Designing a minibinder for a MoaF-related protein

A phenylalanine sits beside a tyrosine in a loop of the target, the MoaF-related domain-containing protein from Liquorilactobacillus nagelii. The starting design, a minibinder of 63 residues, sets two helices around this aromatic pair and runs its N-terminal loop along a neighboring target strand. All structures and shifts in binding described here come from computation, not experiment.

Target sequence: MVKYKIVGHEYLFDFGENAKYQLKFKSETELEVKVVADSYFKSGIVNHFTIEMTEVRDGLYLLTWTEPDSGNTVSHVDDFTAKVAYTNITNVPDNQFWRLKGTIKQLKD

Starting binder sequence: NPSNYNVYSAEFRREVREKLQEAREELREMDESGDDDQERLAYLRRLVRLAKRYLERMAEQDQ

The two are predicted to dock like this:
């Protein structure tokens, strides 16, 4: 039985003033992302991604996906126990890389 | 079968177009005044490239 049941729940990932996102885990492979704050575009769009999740140990996840429209490749290390996340974002067209540390907060239903 | 996709609302489409126009105007003004703030220039240039990429994706989706 999965100790940290993240599927079916929504979380605020807060990486700072200009990097806040609501992640809803629709299944083990389907993620919805709503932009709350972003440096470039902040309209409340919903992005749908196919992801790959690996539980490295209880409550600690490696998440990866690509974002074809932006050209980003994203890796997360998400610790739902410590409520800490790291995101690594590579923009392939621009050859740019960002690493941010943030917090995880479960949102109510 | 969806894989990775964005939903392009009218609001998002408007924001992309407006920010592209504003960024191009600011880049022109900075060039004319000799403003060489490298951090701002890098941000605006990146915004222009990203906005153009989204406009291409929107055009592909609309066909």
């Amino acid at each position: 039985m999965v100790k940290y049941k993240i599927v079916g729940h929504e979380y605020l990932f807060d990486f700072g003033e200009n990097a806040k996102y609501q992640l809803k885990f629709k299944s083990e492979t389907e993620l919805e992302v709503k932009v709350v704050a972003d440096s470039y575009f902040k309209s409340g769009i919903v992005n749908h991604f196919t992801i790959e999740m690996t539980e490295v140990r209880d409550g600690l996840y490696l998440l990866t996906w690509t974002e074809p429209d932006s050209g980003n490749t994203v890796s997360h290390v998400d610790d739902f126990t410590a409520k800490v996340a790291y995101t690594n974002i590579t923009n392939v067209p621009d050859n740019q890389f960002w690493r941010l540390k943030g917090t995880i907060k479960q949102l109510k239903d | 079968n969806p894989s990775n996709y964005n939903v392009y609302s009218a609001e998002f489409r408007r924001e992309v177009r407006e920010k592209l126009q504003e960024a191009r105007e600011e880049l022109r003004e900075m060039d004319e005044s000799g403003d060489d703030d490298q951090e701002r220039l890098a941000y605006l240039r990146r915004l222009v490239r990203l906005a153009k990429r989204y406009l291409e994706r929107m055009a592909e989706q609309d066909q």

Each candidate makes several changes to the baseline, the best binder so far, and is compared with it. Changed residues always belong to the binder.

What happens with E11->V, E15->D and L50->V? In the first helix, E11 touches target S43, while E15 lies against target F41 and hydrogen-bonds to K42 and S43. In the second, L50 meets target Y40, F41 and S70.

Result: Predicted affinity decreases sharply, and no reliable bound structure emerges. Aspartate may be too short to keep the hydrogen bonds of E15, though the other changes could share the blame.

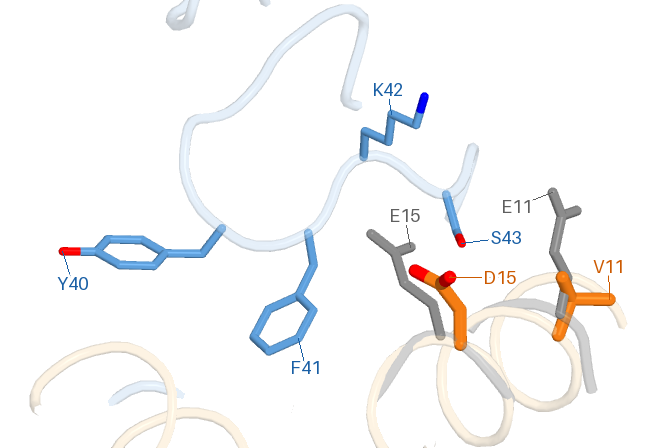
E15->D and E11->V near target F41, K42 and S43, with old side chains gray, new ones orange and target residues blue. In every panel, a dashed line is a polar contact in that particular model; only those that persist from model to model count as bonds in the text.

How do Y5->K, L47->Y and R53->H fare? Y5, in the N-terminal loop, pairs backbones with target H48. On the second helix, L47 touches target Y40, and R53 hydrogen-bonds to the backbone of target P68 and D69.

Result: The predicted effect is strongly negative, leaving the binder's placement uncertain. Histidine lacks arginine's reach, and a tyrosine could crowd target Y40.

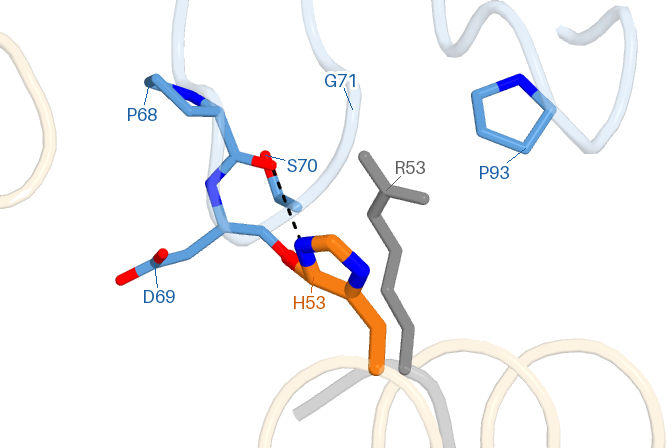
R53->H beside target P68, D69 and S70.

What follows from Y8->R, S9->Q and E15->P? Loop residue Y8 hydrogen-bonds to target D69, S9 has no lasting partner, and E15 bonds to target K42 and S43.

Result: There is a large decrease in predicted affinity, with no dependable complex to inspect. Proline plausibly distorts the first helix as well as removing the glutamate's hydrogen bonds.

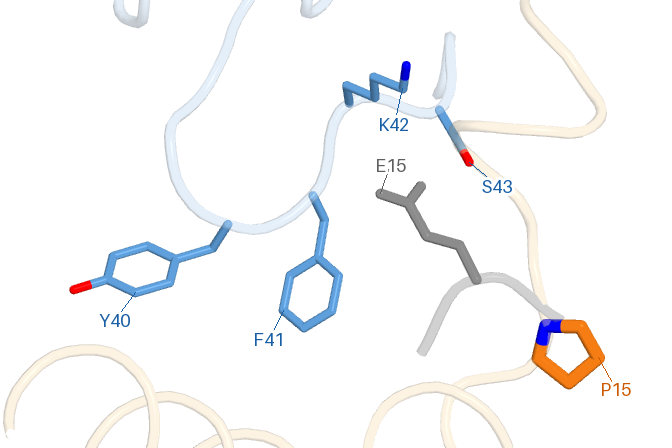
E15->P next to target F41, K42 and S43.

What if the second helix takes A51->S, R53->Q and R57->F? A51 grazes target F41. Both arginines hydrogen-bond to the backbone of target P68, and R57 forms a salt bridge with target D69.

Result: Predicted affinity decreases greatly, and the binding mode is unresolved. Losing both positive charges near an acidic loop may be responsible.

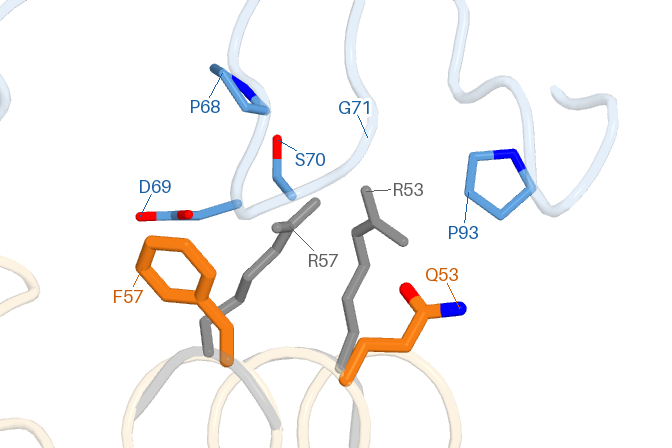
R53->Q and R57->F with target P68, D69 and S70.

What do Y5->V, E11->K and R46->N do? Y5 rests on target H48 and E11 on target S43. R46, in the second helix, hydrogen-bonds to target Y40 and touches W98.

Result: The predicted effect is heavily negative, with no settled position for the binder. One possible cause is that asparagine cannot stretch across the aromatic side chains that arginine reaches.

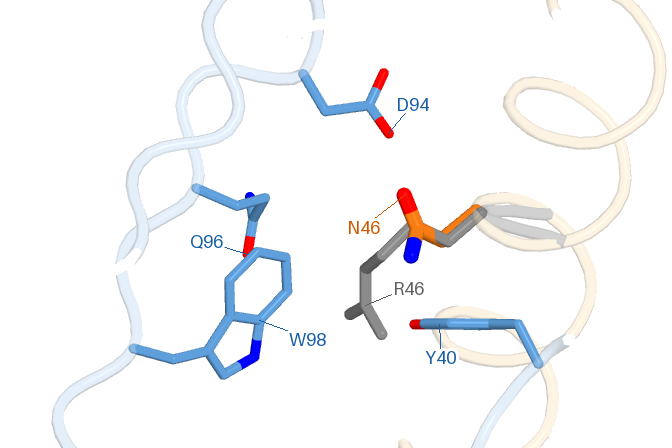
R46->N among target Y40, D94, Q96 and W98.

How does the binder respond to N6->T, L50->V and R57->V? Loop residue N6 touches target N47 and hydrogen-bonds to D69. L50 lies against target Y40, F41 and S70, and R57 pairs its charge with target D69.

Result: Predicted affinity increases, and this candidate becomes the baseline. T6 hydrogen-bonds to target N47 and touches I45, V50 rests on target F41, and V57 meets target D69 without a salt bridge. Binder E11 gains a hydrogen bond to target S43, and binder Y54 trades contact with target D69 for I45. Threonine favors an extended backbone, which may suit a loop lying along a strand, but no change can be credited alone. Evidently the L50->V of the first candidate is tolerable in different company.

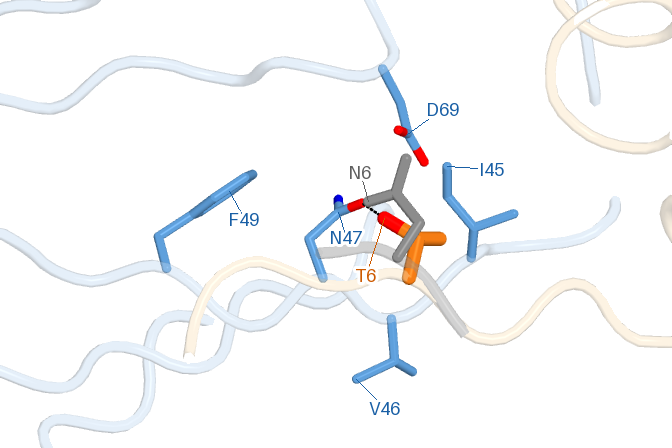
N6->T alongside target I45, N47 and D69.

What comes of L47->T, A51->I and R53->F? L47 now touches target Y40 and F41, A51 just reaches F41, and R53 hydrogen-bonds to the target backbone from P68 to S70.

Result: Predicted affinity decreases steeply, and the modelled complex is unreliable. Phenylalanine's side chain cannot donate those hydrogen bonds, and threonine probably covers the aromatic pair less well than leucine.

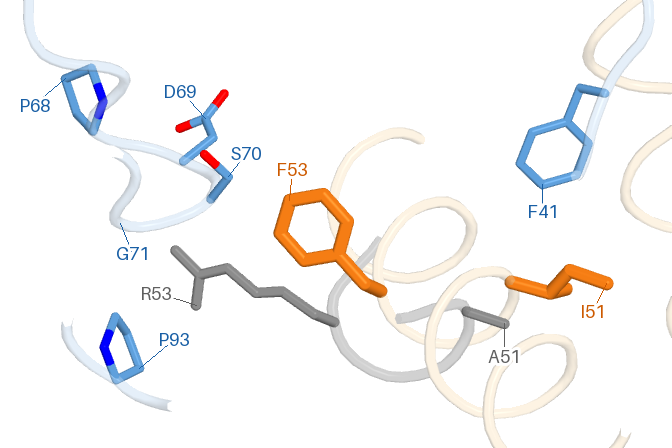
R53->F and A51->I near target F41, P68, D69 and S70.

What is the effect of E15->Q, V16->I and Y43->L? E15 bonds to target K42 and S43, and its neighbor V16 touches target F41. On the second helix, Y43 lies against target Y40 and hydrogen-bonds to the backbone of S39.

Result: The predicted effect is very negative, with no clear docking arrangement. Even modest changes may disturb a close fit: glutamine turns an acceptor into a donor, and isoleucine adds bulk. Leucine also gives up the tyrosine's ring and hydroxyl.

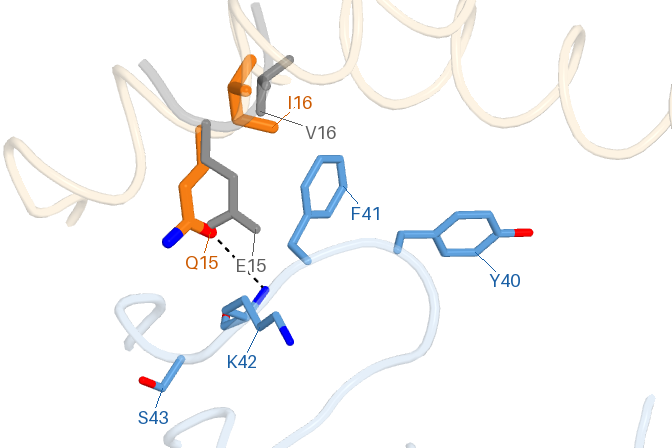
E15->Q and V16->I facing target F41, K42 and S43.

Where do S3->D, T6->N and R46->G lead? Loop residue S3 brushes target H48 and T50, and T6 bonds to target N47. R46 contacts target Y40, Q96 and W98 and forms a salt bridge with D94.

Result: A large decrease in predicted affinity follows, and the binder cannot be placed with confidence. Glycine removes the whole arginine side chain and may also loosen the helix.

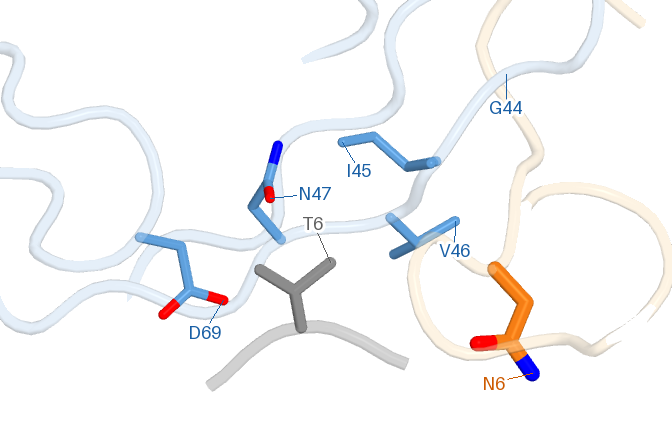
T6->N beside target I45, V46 and N47.

What happens with N4->Q, Y5->R and Q61->R? In the loop, N4 touches target F49 and P68 and bonds to the backbone of T50, while Y5 pairs with target H48. Q61, late in the second helix, has no regular partner.

Result: The predicted effect is positive, and all three changes pass into the baseline. Q4 hydrogen-bonds to target N47 and D69 while fitting against F49, E67 and P68. R5 keeps the backbone pairing with target H48, R61 adds a salt bridge to target D69, and binder S3 pairs backbones with target T50. The longer glutamine may help by spanning the target's strand and loop, although the new charge pair could matter as much.

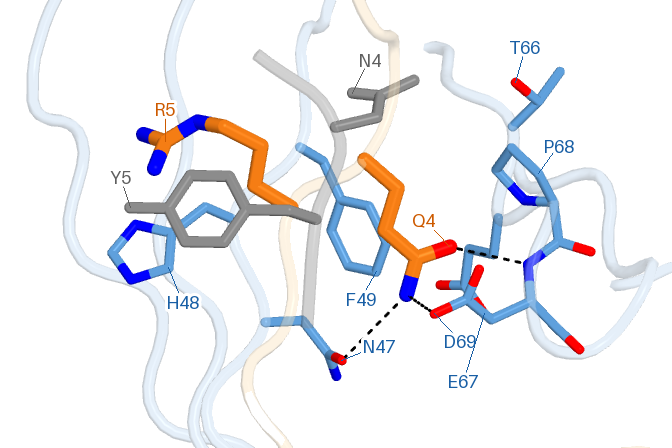
N4->Q and Y5->R with target N47, H48, F49 and D69.

How do Y8->K, R49->E and R61->L fare? Y8 touches target I45 and bonds to D69. On the second helix, R49 and R61 form salt bridges with target D94 and D69, respectively.

Result: Predicted affinity decreases markedly, and no trustworthy complex forms in the model. Charge is a likely factor, since both arginines go and a glutamate lands where it could repel target D94.

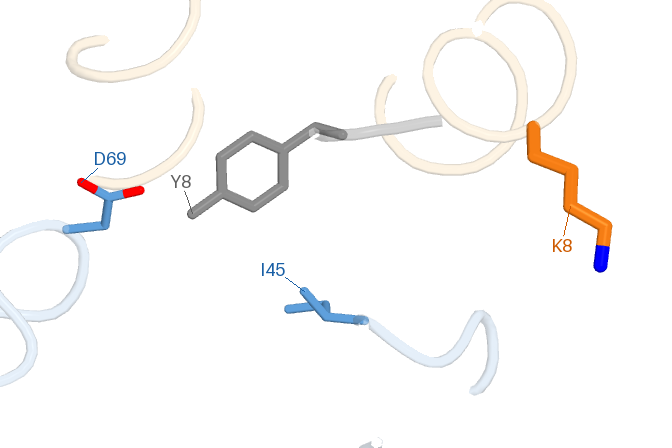
Y8->K near target I45 and D69.

What about Q4->Y, T6->N and Y43->F? Q4 links target N47 and D69, T6 also bonds to N47, and Y43 bonds to the backbone of target S39.

Result: The predicted effect is strongly negative, and the binder's position is in doubt. A tyrosine may not fit the space glutamine occupies, and phenylalanine lacks the hydroxyl to bond with target S39.

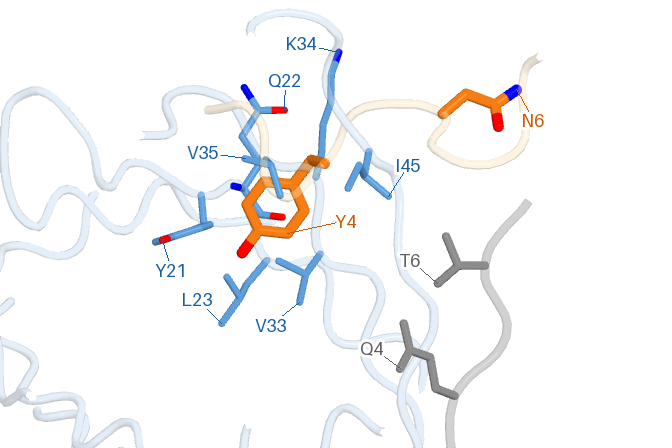
Q4->Y and T6->N shown with target Y21, Q22, L23, V33, K34, V35 and I45.

What do S3->D, Q4->N and R5->Y do? S3 and R5 pair backbones with target T50 and H48, and Q4 hydrogen-bonds to target N47 and D69.

Result: Predicted affinity decreases, though less severely than in the other setbacks. D3 only skims target H48, N4 bonds to the backbone of target T50 and T66 instead, and Y5 keeps the pairing with target H48. Because binder R61 stays, the loop's sequence appears to matter in its own right, but the new aspartate cannot be separated from the two reversions.

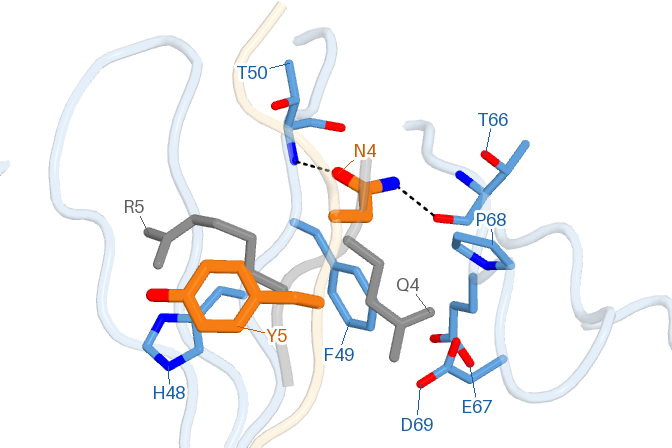
Q4->N and R5->Y beside target H48, F49, T50 and P68.

What follows from Y8->R, F12->Y and L47->I? Y8 meets target I45 and D69. F12, in the first helix, sits against target F41, S43 and I45, and L47 covers target Y40 and F41.

Result: The predicted effect is large and negative, without a convincing bound structure. An added hydroxyl at position 12 or different branching at 47 might spoil the nonpolar fit around target F41.

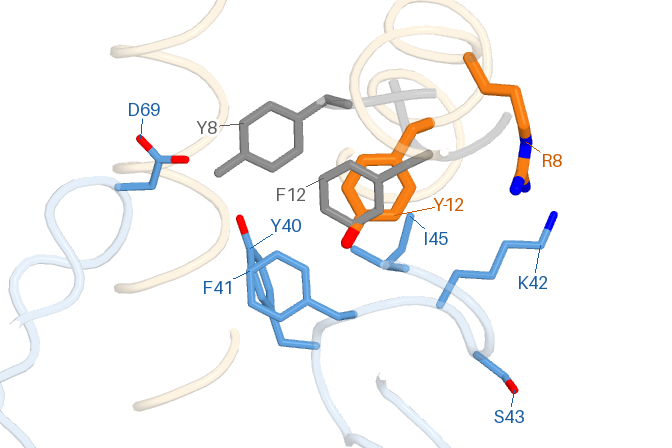
F12->Y and Y8->R among target F41, S43, I45 and D69.

What if the binder carries S3->W, A51->W and R53->Q? S3 pairs with target T50, A51 lightly touches target F41, and R53 bonds to the backbone of target P68, D69 and S70.

Result: Predicted affinity decreases sharply, and the binding mode is unclear. Tryptophan may be too bulky for the alanine's space, while glutamine probably cannot reproduce arginine's hydrogen bonds.

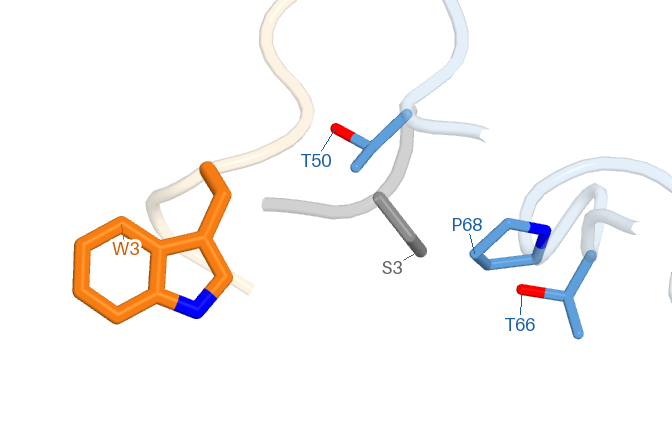
S3->W next to target T50, T66 and P68.

What comes of Y43->M, R49->A and R53->N? Y43 contacts target S39 and Y40, R49 pairs with target D94, and R53 bonds to the target backbone from P68 to S70.

Result: The predicted effect is very negative, and the binder shifts on the target. M43 touches target Y40 without the bond to S39, A49 touches target N91 and D94 without a salt bridge, and N53 still bonds to target P68 and D69. Binder K52 picks up target D94, but binder S3 and Q4 lose contacts with target T50, F49 and E67. Shorter helix side chains may reseat the binder at its loop's expense.

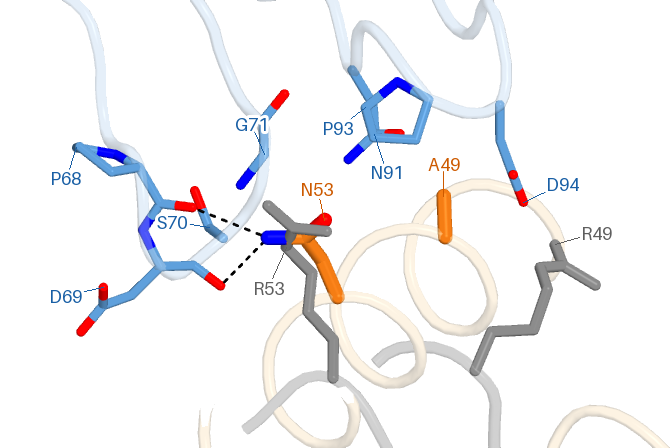
R53->N and R49->A with target P68, D69, N91 and D94.

How does the binder respond to T6->Q, Y43->F and V57->R? T6 hydrogen-bonds to target N47, Y43 bonds to the backbone of target S39, and V57 rests against target D69.

Result: Predicted affinity decreases greatly. Q6 touches target I45 and N47, and F43 touches target Y40, but both hydrogen bonds are gone, as are those from binder Q4 to target D69 and binder E11 to target S43. R57 regains its salt bridge with target D69, which apparently cannot offset these losses.

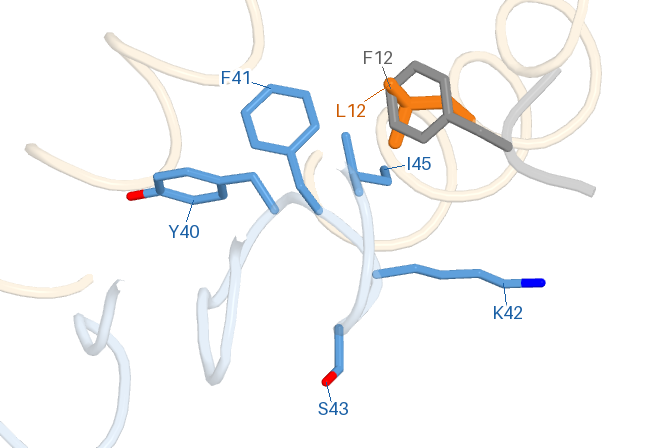
F12->L beside target F41, S43 and I45.



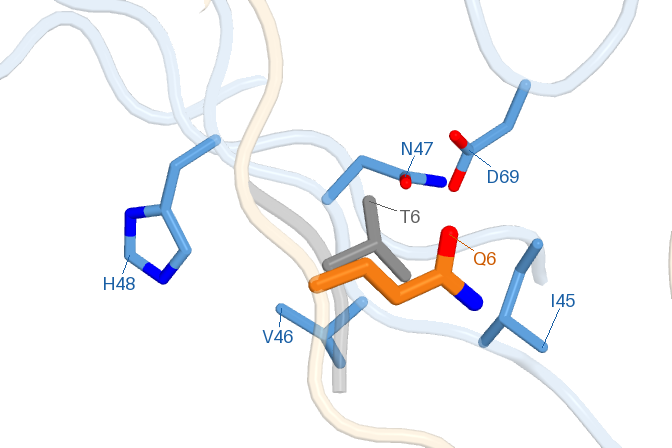

NPSQRTVYSAEFRREVREKLQEAREELREMDESGDDDQERLAYLRRLVRVAKRYLEVMAERDQ



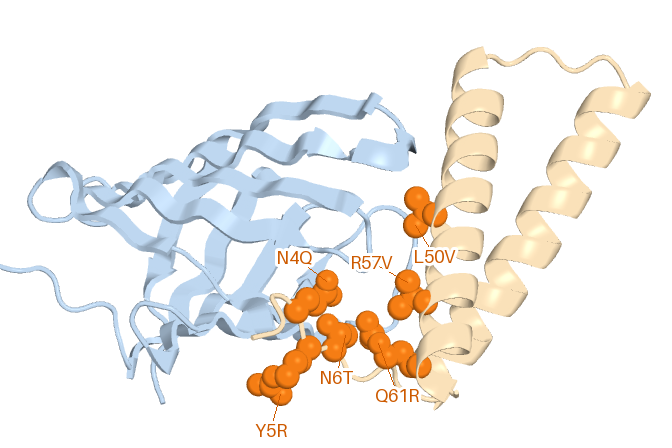